# Side-chain replacements in a minibinder for a clostridial protein

The target is the putative Se/S carrier protein-like domain-containing protein from Clostridia.

Target sequence: MEKEFYVIAFESTHYAIMIEKKLKEKYNIQTIPTPREITASCGLSIKFEGEILEDIKNELIYQKSDMNLLNIYRIIRVGNKKEAEKINWR

Starting binder sequence: SNMKKIRKVLLNLLKDVTGGKDVEQFLKDEDEEISDEERFKRLMKIRAAVLYAVEQKDPKDPVVIRTRKALPIVQEQLNDALDELEAAAQ

Every structure and binding effect described here is predicted by computation, and none is measured.

## Helix 4 and its partners

The first template, meaning the best design so far, is the starting binder, whose Asp80 forms a salt bridge with target Arg36. Would you expect alanine in place of Asp80 to loosen its hold?

Yes, the predicted hold loosens greatly, and Asp80 stays. No reliable bound arrangement emerges, plausibly because alanine offers the arginine no opposite charge.

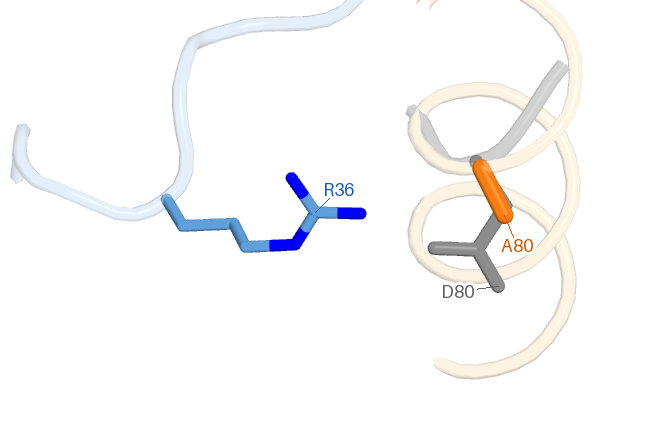
Alanine in place of Asp80, overlaid on the template's pose near target Arg36, with the old side chain gray, the new one orange and the target blue. In every panel, a dashed line is a polar contact in that particular model; the text counts only contacts that most of the models share.

Binder Glu86 pairs with target Lys47 and Arg77 but lies near the like-charged target Glu2. Is methionine in place of Glu86 enhancing, neutral or detrimental?

Strongly detrimental, by prediction, so Glu86 stays. The binder's placement becomes uncertain, suggesting that the salt bridges are worth more than relief from the repulsion.

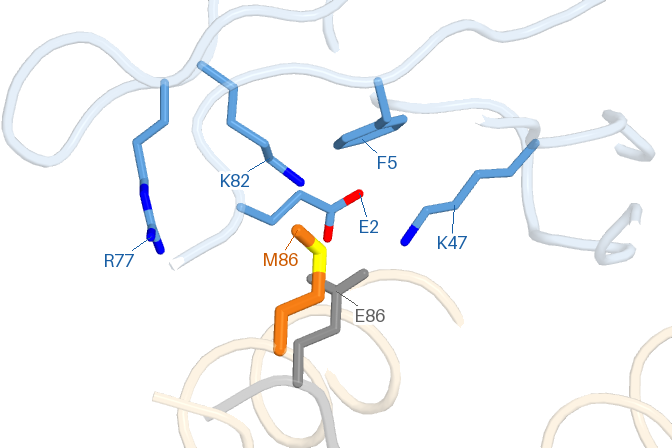
Methionine in place of Glu86, near target Glu2, Lys47 and Arg77.

Binder Asn79 rests against target Pro33 and Arg36 and hydrogen-bonds to the backbone of target Thr34. Would a variant with phenylalanine in place of Asn79 bind less well than the template?

No, it is predicted to bind better and becomes the template. The ring lies along target Pro33, Thr34, Pro35 and Arg36. This broader packing probably outweighs the lost hydrogen bond, although contacts shift elsewhere too.

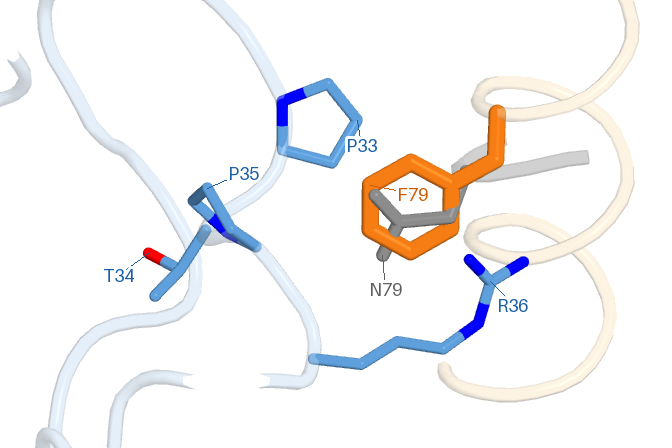
Phenylalanine in place of Asn79, beside target Pro33 through Arg36.

Binder Glu76 makes a salt bridge with target Arg36. True or false: aspartate in place of Glu76 strengthens binding?

False; computed binding is much weaker, and Glu76 stays. The shorter acid still reaches the arginine, and binder Gln75 gains a hydrogen bond to the backbone of target Thr34, so the contacts do not explain the drop.

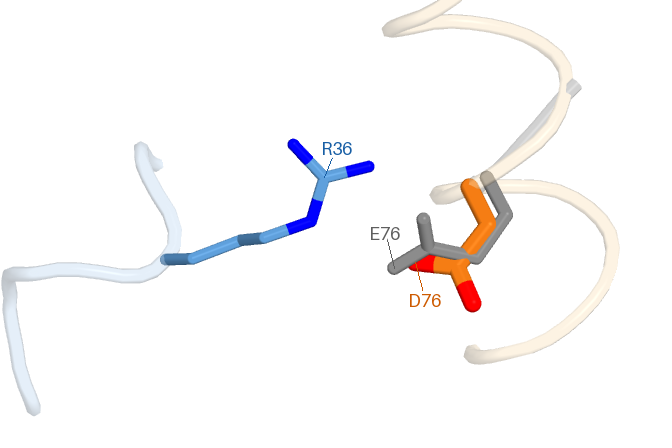
Aspartate in place of Glu76, beside target Arg36.

## Around target Thr13 and Arg36

On helix 3, binder Glu55 sits against target Thr13 and hydrogen-bonds to its side chain and backbone. Does arginine in place of Glu55 improve or worsen binding?

It worsens predicted binding sharply, and the template stands. The modelled complex is unreliable, but a likely cause is that arginine, long and positive, cannot accept hydrogen bonds as glutamate does.

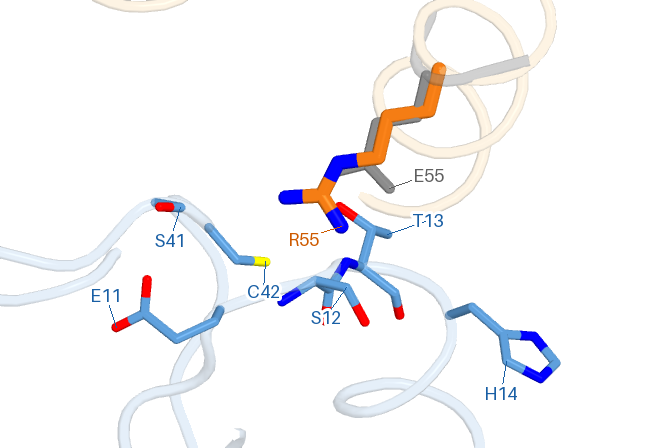
Arginine in place of Glu55, overlaid on the template's pose near target Ser12, Thr13 and His14.

Suppose the binder has threonine in place of Glu55, the partner of target Thr13, and histidine in place of Phe79, which covers target Pro33 through Arg36. Would it be a poorer binder?

No, it is predicted to be about as good, and the template is kept. Thr55 touches target His14, to which binder Gln56 now hydrogen-bonds. His79 keeps most of the ring's packing and hydrogen-bonds to the backbone of target Thr34. These gains may offset the lost bonds to Thr13, though the replacements cannot be judged separately.

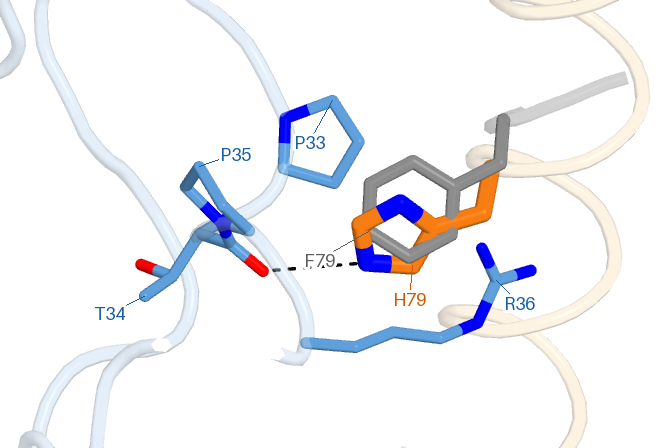
Histidine in place of Phe79, beside target Pro33 through Arg36.

Binder Glu76 and Phe79 both meet target Arg36, with the ring extending to target Pro33. Would you expect glycine in place of Glu76, plus glutamate in place of Phe79, to loosen the hold?

Yes, the modelled hold loosens, and neither is kept. Gly76 makes no lasting contact, and Glu79 touches only Pro33. The missing salt bridge and the reduced packing could both contribute.

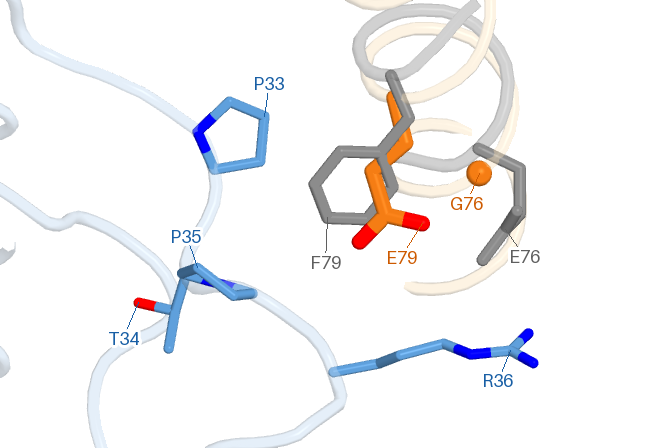
Glutamate in place of Phe79 and glycine in place of Glu76, near target Pro33 through Arg36.

## The middle of helix 3

Binder Val54 has no consistent contact with the target. How would you classify alanine in place of Val54: enhancing, neutral or detrimental?

Severely detrimental in the prediction, so Val54 stays. No dependable complex is found, and interface contacts offer no explanation. Valine may support the binder's own fold, bracing the helix that carries Glu55.

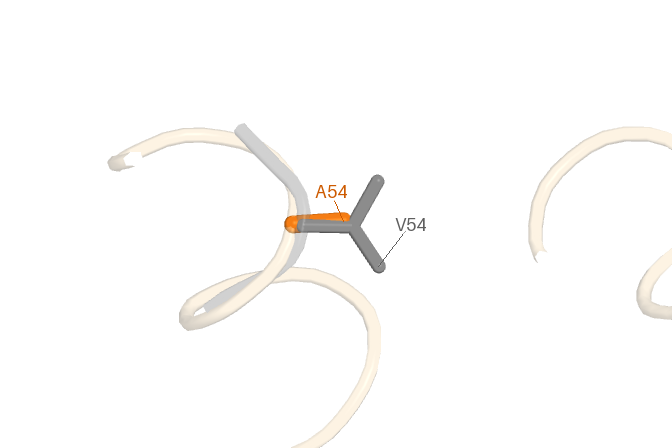
Alanine in place of Val54, with no target residue near enough to draw.

Binder Ala48 touches target Ile17 and Leu44, while binder Tyr52 lies against target His14 and Ile17. Would a variant with leucine in place of Ala48 and phenylalanine in place of Tyr52 bind less well?

Yes, far less well by prediction, and it is set aside. Its position on the target is unresolved. Leucine may crowd a tight space, or the tyrosine hydroxyl may matter; this pairing cannot tell us which.

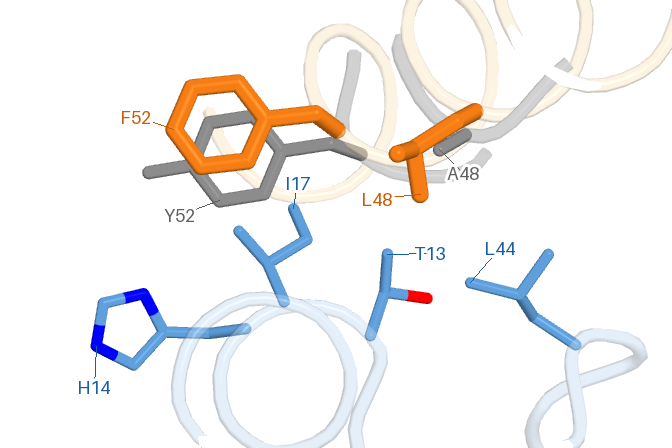
Leucine in place of Ala48 and phenylalanine in place of Tyr52, near target His14, Ile17 and Leu44.

## The target surface from Thr31 to Leu44

Binder Leu27, on helix 2, makes no steady contact with the target, whereas Phe79 spans target Pro33 through Arg36. True or false: alanine in place of Leu27, with leucine in place of Phe79, strengthens binding?

True, predicted binding improves, and this variant becomes the template. Leu79 touches Pro33 and Arg36, while binder Phe40, Gln75 and Asp80 regain contacts with target Pro33, Thr34 and Arg36, respectively. A smaller nonpolar side chain may let its neighbors settle closer, but Ala27 could also contribute.

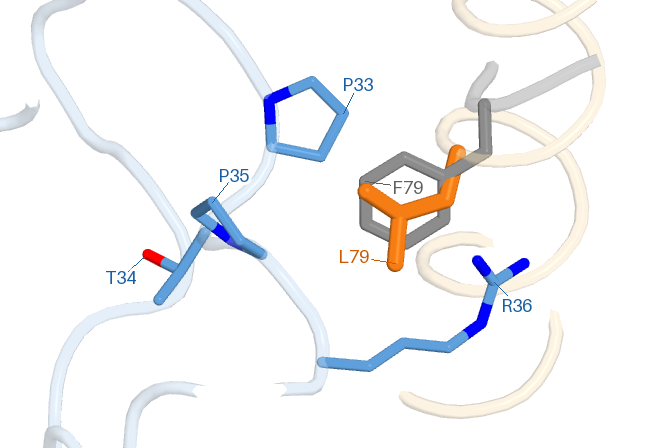
Leucine in place of Phe79, beside target Pro33 through Arg36.

Binder Met44 lies across the target strand at Thr31, Ile32 and Pro33, and the binder's terminal Gln90 grazes target Lys3. Does phenylalanine in place of Met44, with aspartate in place of Gln90, improve or worsen binding?

It greatly worsens computed binding, and both are dropped. No trustworthy binding arrangement appears. A rigid ring may fit the strand less well than flexible methionine, though the added negative charge cannot be excluded as a cause.

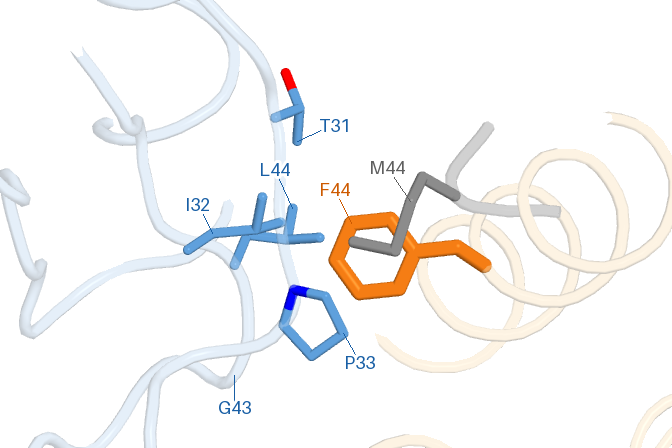
Phenylalanine in place of Met44, near target Thr31, Ile32 and Pro33.

Binder Glu76 both leans on target Arg36 and pairs with its charge. With glutamine in place of Glu76, would this become a poorer binder?

Yes, a poorer one in the model, so Glu76 remains. Gln76 still touches the arginine and hydrogen-bonds to it, but the salt bridge is gone, as is that of binder Asp83. Charge seems to matter here, although the aspartate variant suggests that it is not sufficient.

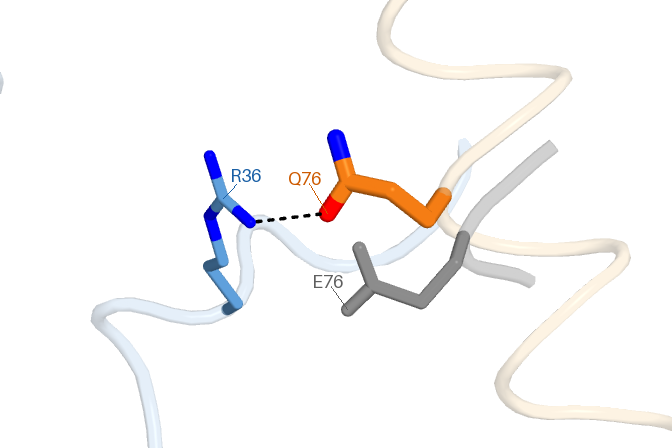
Glutamine in place of Glu76, beside target Arg36.

On helix 3, binder Arg47 presses against target Gly43 and hydrogen-bonds to its backbone. Would you expect glutamine in place of Arg47 to loosen the hold?

No, the predicted hold tightens, and Gln47 joins the template. It only brushes target Gly43 and Leu44, so the contacts do not account for the gain. Perhaps partly burying a charged arginine costs more than its hydrogen bond returns.

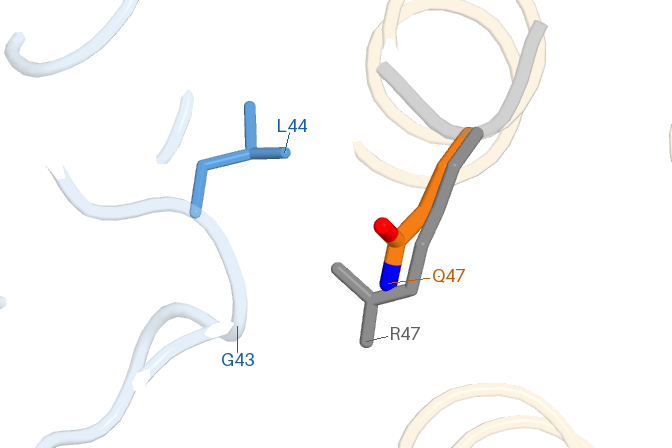
Glutamine in place of Arg47, near target Gly43 and Leu44.

Binder Leu79 sits against target Pro33 and Arg36. Is methionine in place of Leu79 enhancing, neutral or detrimental?

Detrimental to predicted affinity, so Leu79 stays. Met79 touches target Pro33 and Pro35 but leaves Arg36, and binder Asp83 loses its salt bridge to that arginine. Branched leucine may be better at holding it near the binder's acids.

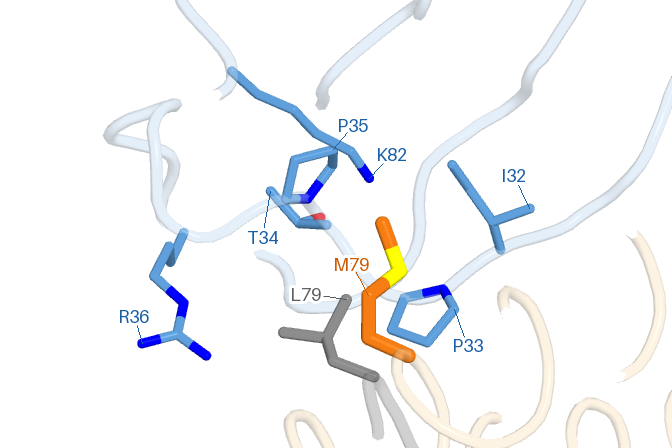
Methionine in place of Leu79, near target Pro33, Pro35 and Arg36.

## The nonpolar contacts and the binder's tail

Binder Ala48 now contacts target Leu44, and binder Leu78 contacts target Pro33. Would a variant with valine in place of Ala48 and methionine in place of Leu78 bind less well than the template?

Yes, it is expected to bind much less well and is not kept. Val48 adds contact with target Ile17, and Met78 still meets Pro33. However, binder Phe40, Leu51 and Tyr52 part from target Pro33, Leu44 and Ile17, respectively. Extra bulk at position 48 may lift helix 3 away, though Met78 could share responsibility.

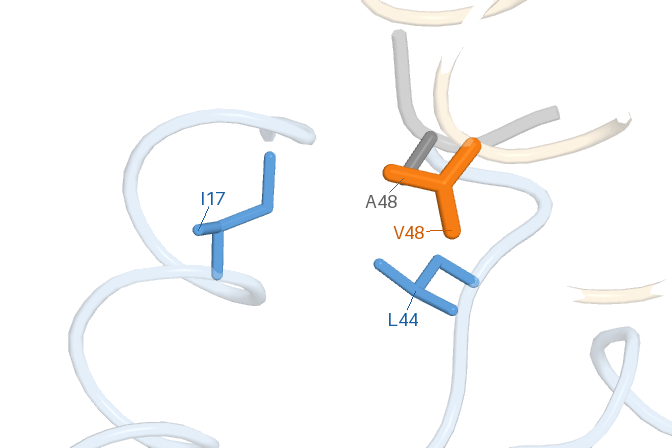
Valine in place of Ala48, near target Ile17 and Leu44.

Binder Leu78 rests on target Pro33, while binder Gln90 skims target Met1. True or false: isoleucine in place of both Leu78 and Gln90 strengthens binding?

False; modelled binding weakens, and the template stands. Ile78 still touches Pro33, and Ile90 finds no stable partner. Binder Phe40, Gln75 and Asp83 lose their links to target Pro33, Thr34 and Arg36, respectively. Branching close to the backbone at position 78 may disturb helix 4, but that replacement is not tested alone.

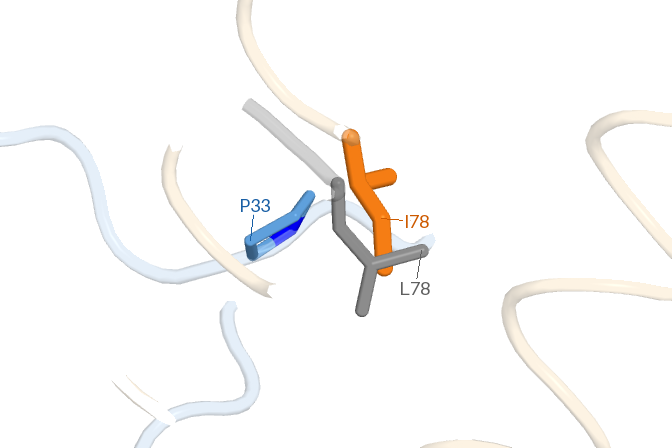
Isoleucine in place of Leu78, beside target Pro33.

Binder Gln90 makes only glancing contact with target Met1. Does valine in place of Gln90 improve or worsen binding?

Neither; the prediction looks neutral, and Gln90 stays. Val90 packs against Met1, but a contact between chain ends, which are often mobile, probably adds little.

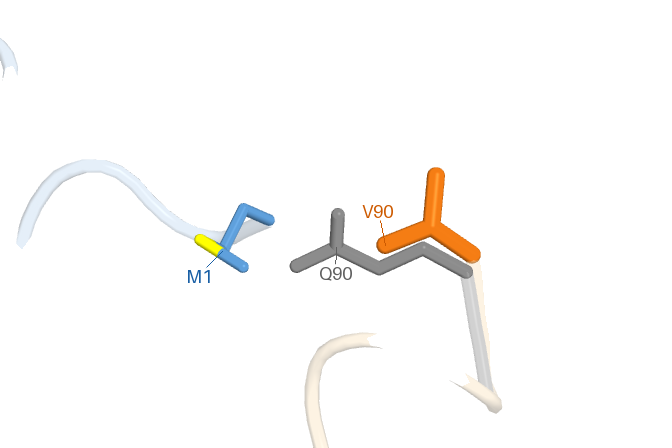
Valine in place of Gln90, beside target Met1.

Suppose the binder has tyrosine in place of Ala48, whose methyl group meets target Leu44. Would it become a poorer binder?

Yes, a poorer one by prediction, and Ala48 stays. Tyr48 reaches target Ile17, Glu20 and Leu44, but binder Glu55 loses its hydrogen bonds to target Thr13. The large ring seems to gain its packing by displacing contacts farther along the helix.

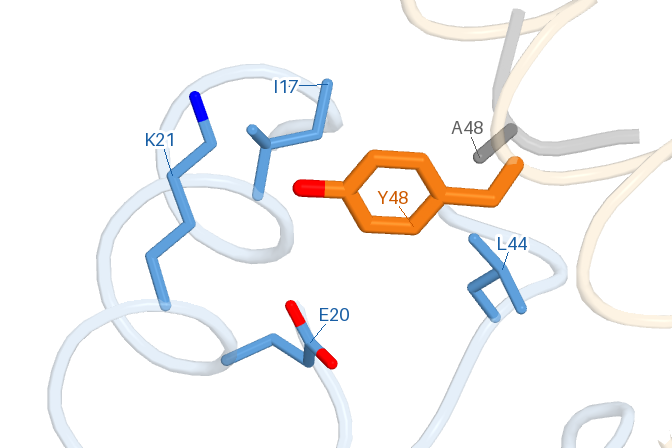
Tyrosine in place of Ala48, near target Ile17, Glu20, Lys21 and Leu44.

## The whole interface

The best design overall has alanine in place of Leu27, glutamine in place of Arg47 and leucine in place of Asn79. It is predicted to bind far better than the starting binder, with a confidently modelled interface.

Final binder sequence: SNMKKIRKVLLNLLKDVTGGKDVEQFAKDEDEEISDEERFKRLMKIQAAVLYAVEQKDPKDPVVIRTRKALPIVQEQLLDALDELEAAAQ

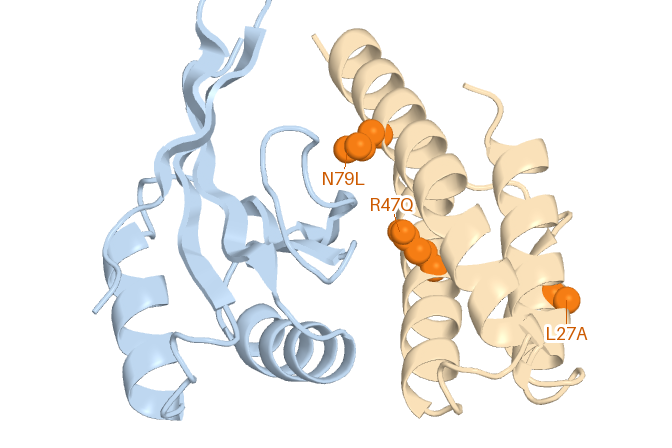
The final complex, with the target pale blue, the binder pale orange and side chains that differ from the start as orange spheres.

The predictions favor a binder that surrounds target Ile32 and Pro33 with nonpolar side chains, here Phe40, Met44, Leu78, Leu79 and Leu82, while binder Gln75 hydrogen-bonds to the backbone of target Thr34. At position 79, phenylalanine does better than asparagine, and leucine better than methionine. They also favor acids opposite the target's positive charges: Glu76, Asp80 and Asp83 around target Arg36, and Glu86 facing target Lys47.

On helix 3, the favored pattern is a small Ala48, neutral glutamine at position 47, and the larger Leu51 and Tyr52 covering target Leu44 and Ile17. Binder Glu55 supplies hydrogen bonds at target Thr13 and His14, although threonine there is tolerated in a variant that also has His79.

The predictions argue against removing the charge at binder positions 76, 80 or 86, shortening Glu76, putting arginine at 55, enlarging Ala48, or trimming Val54, even though it has no steady contact with the target.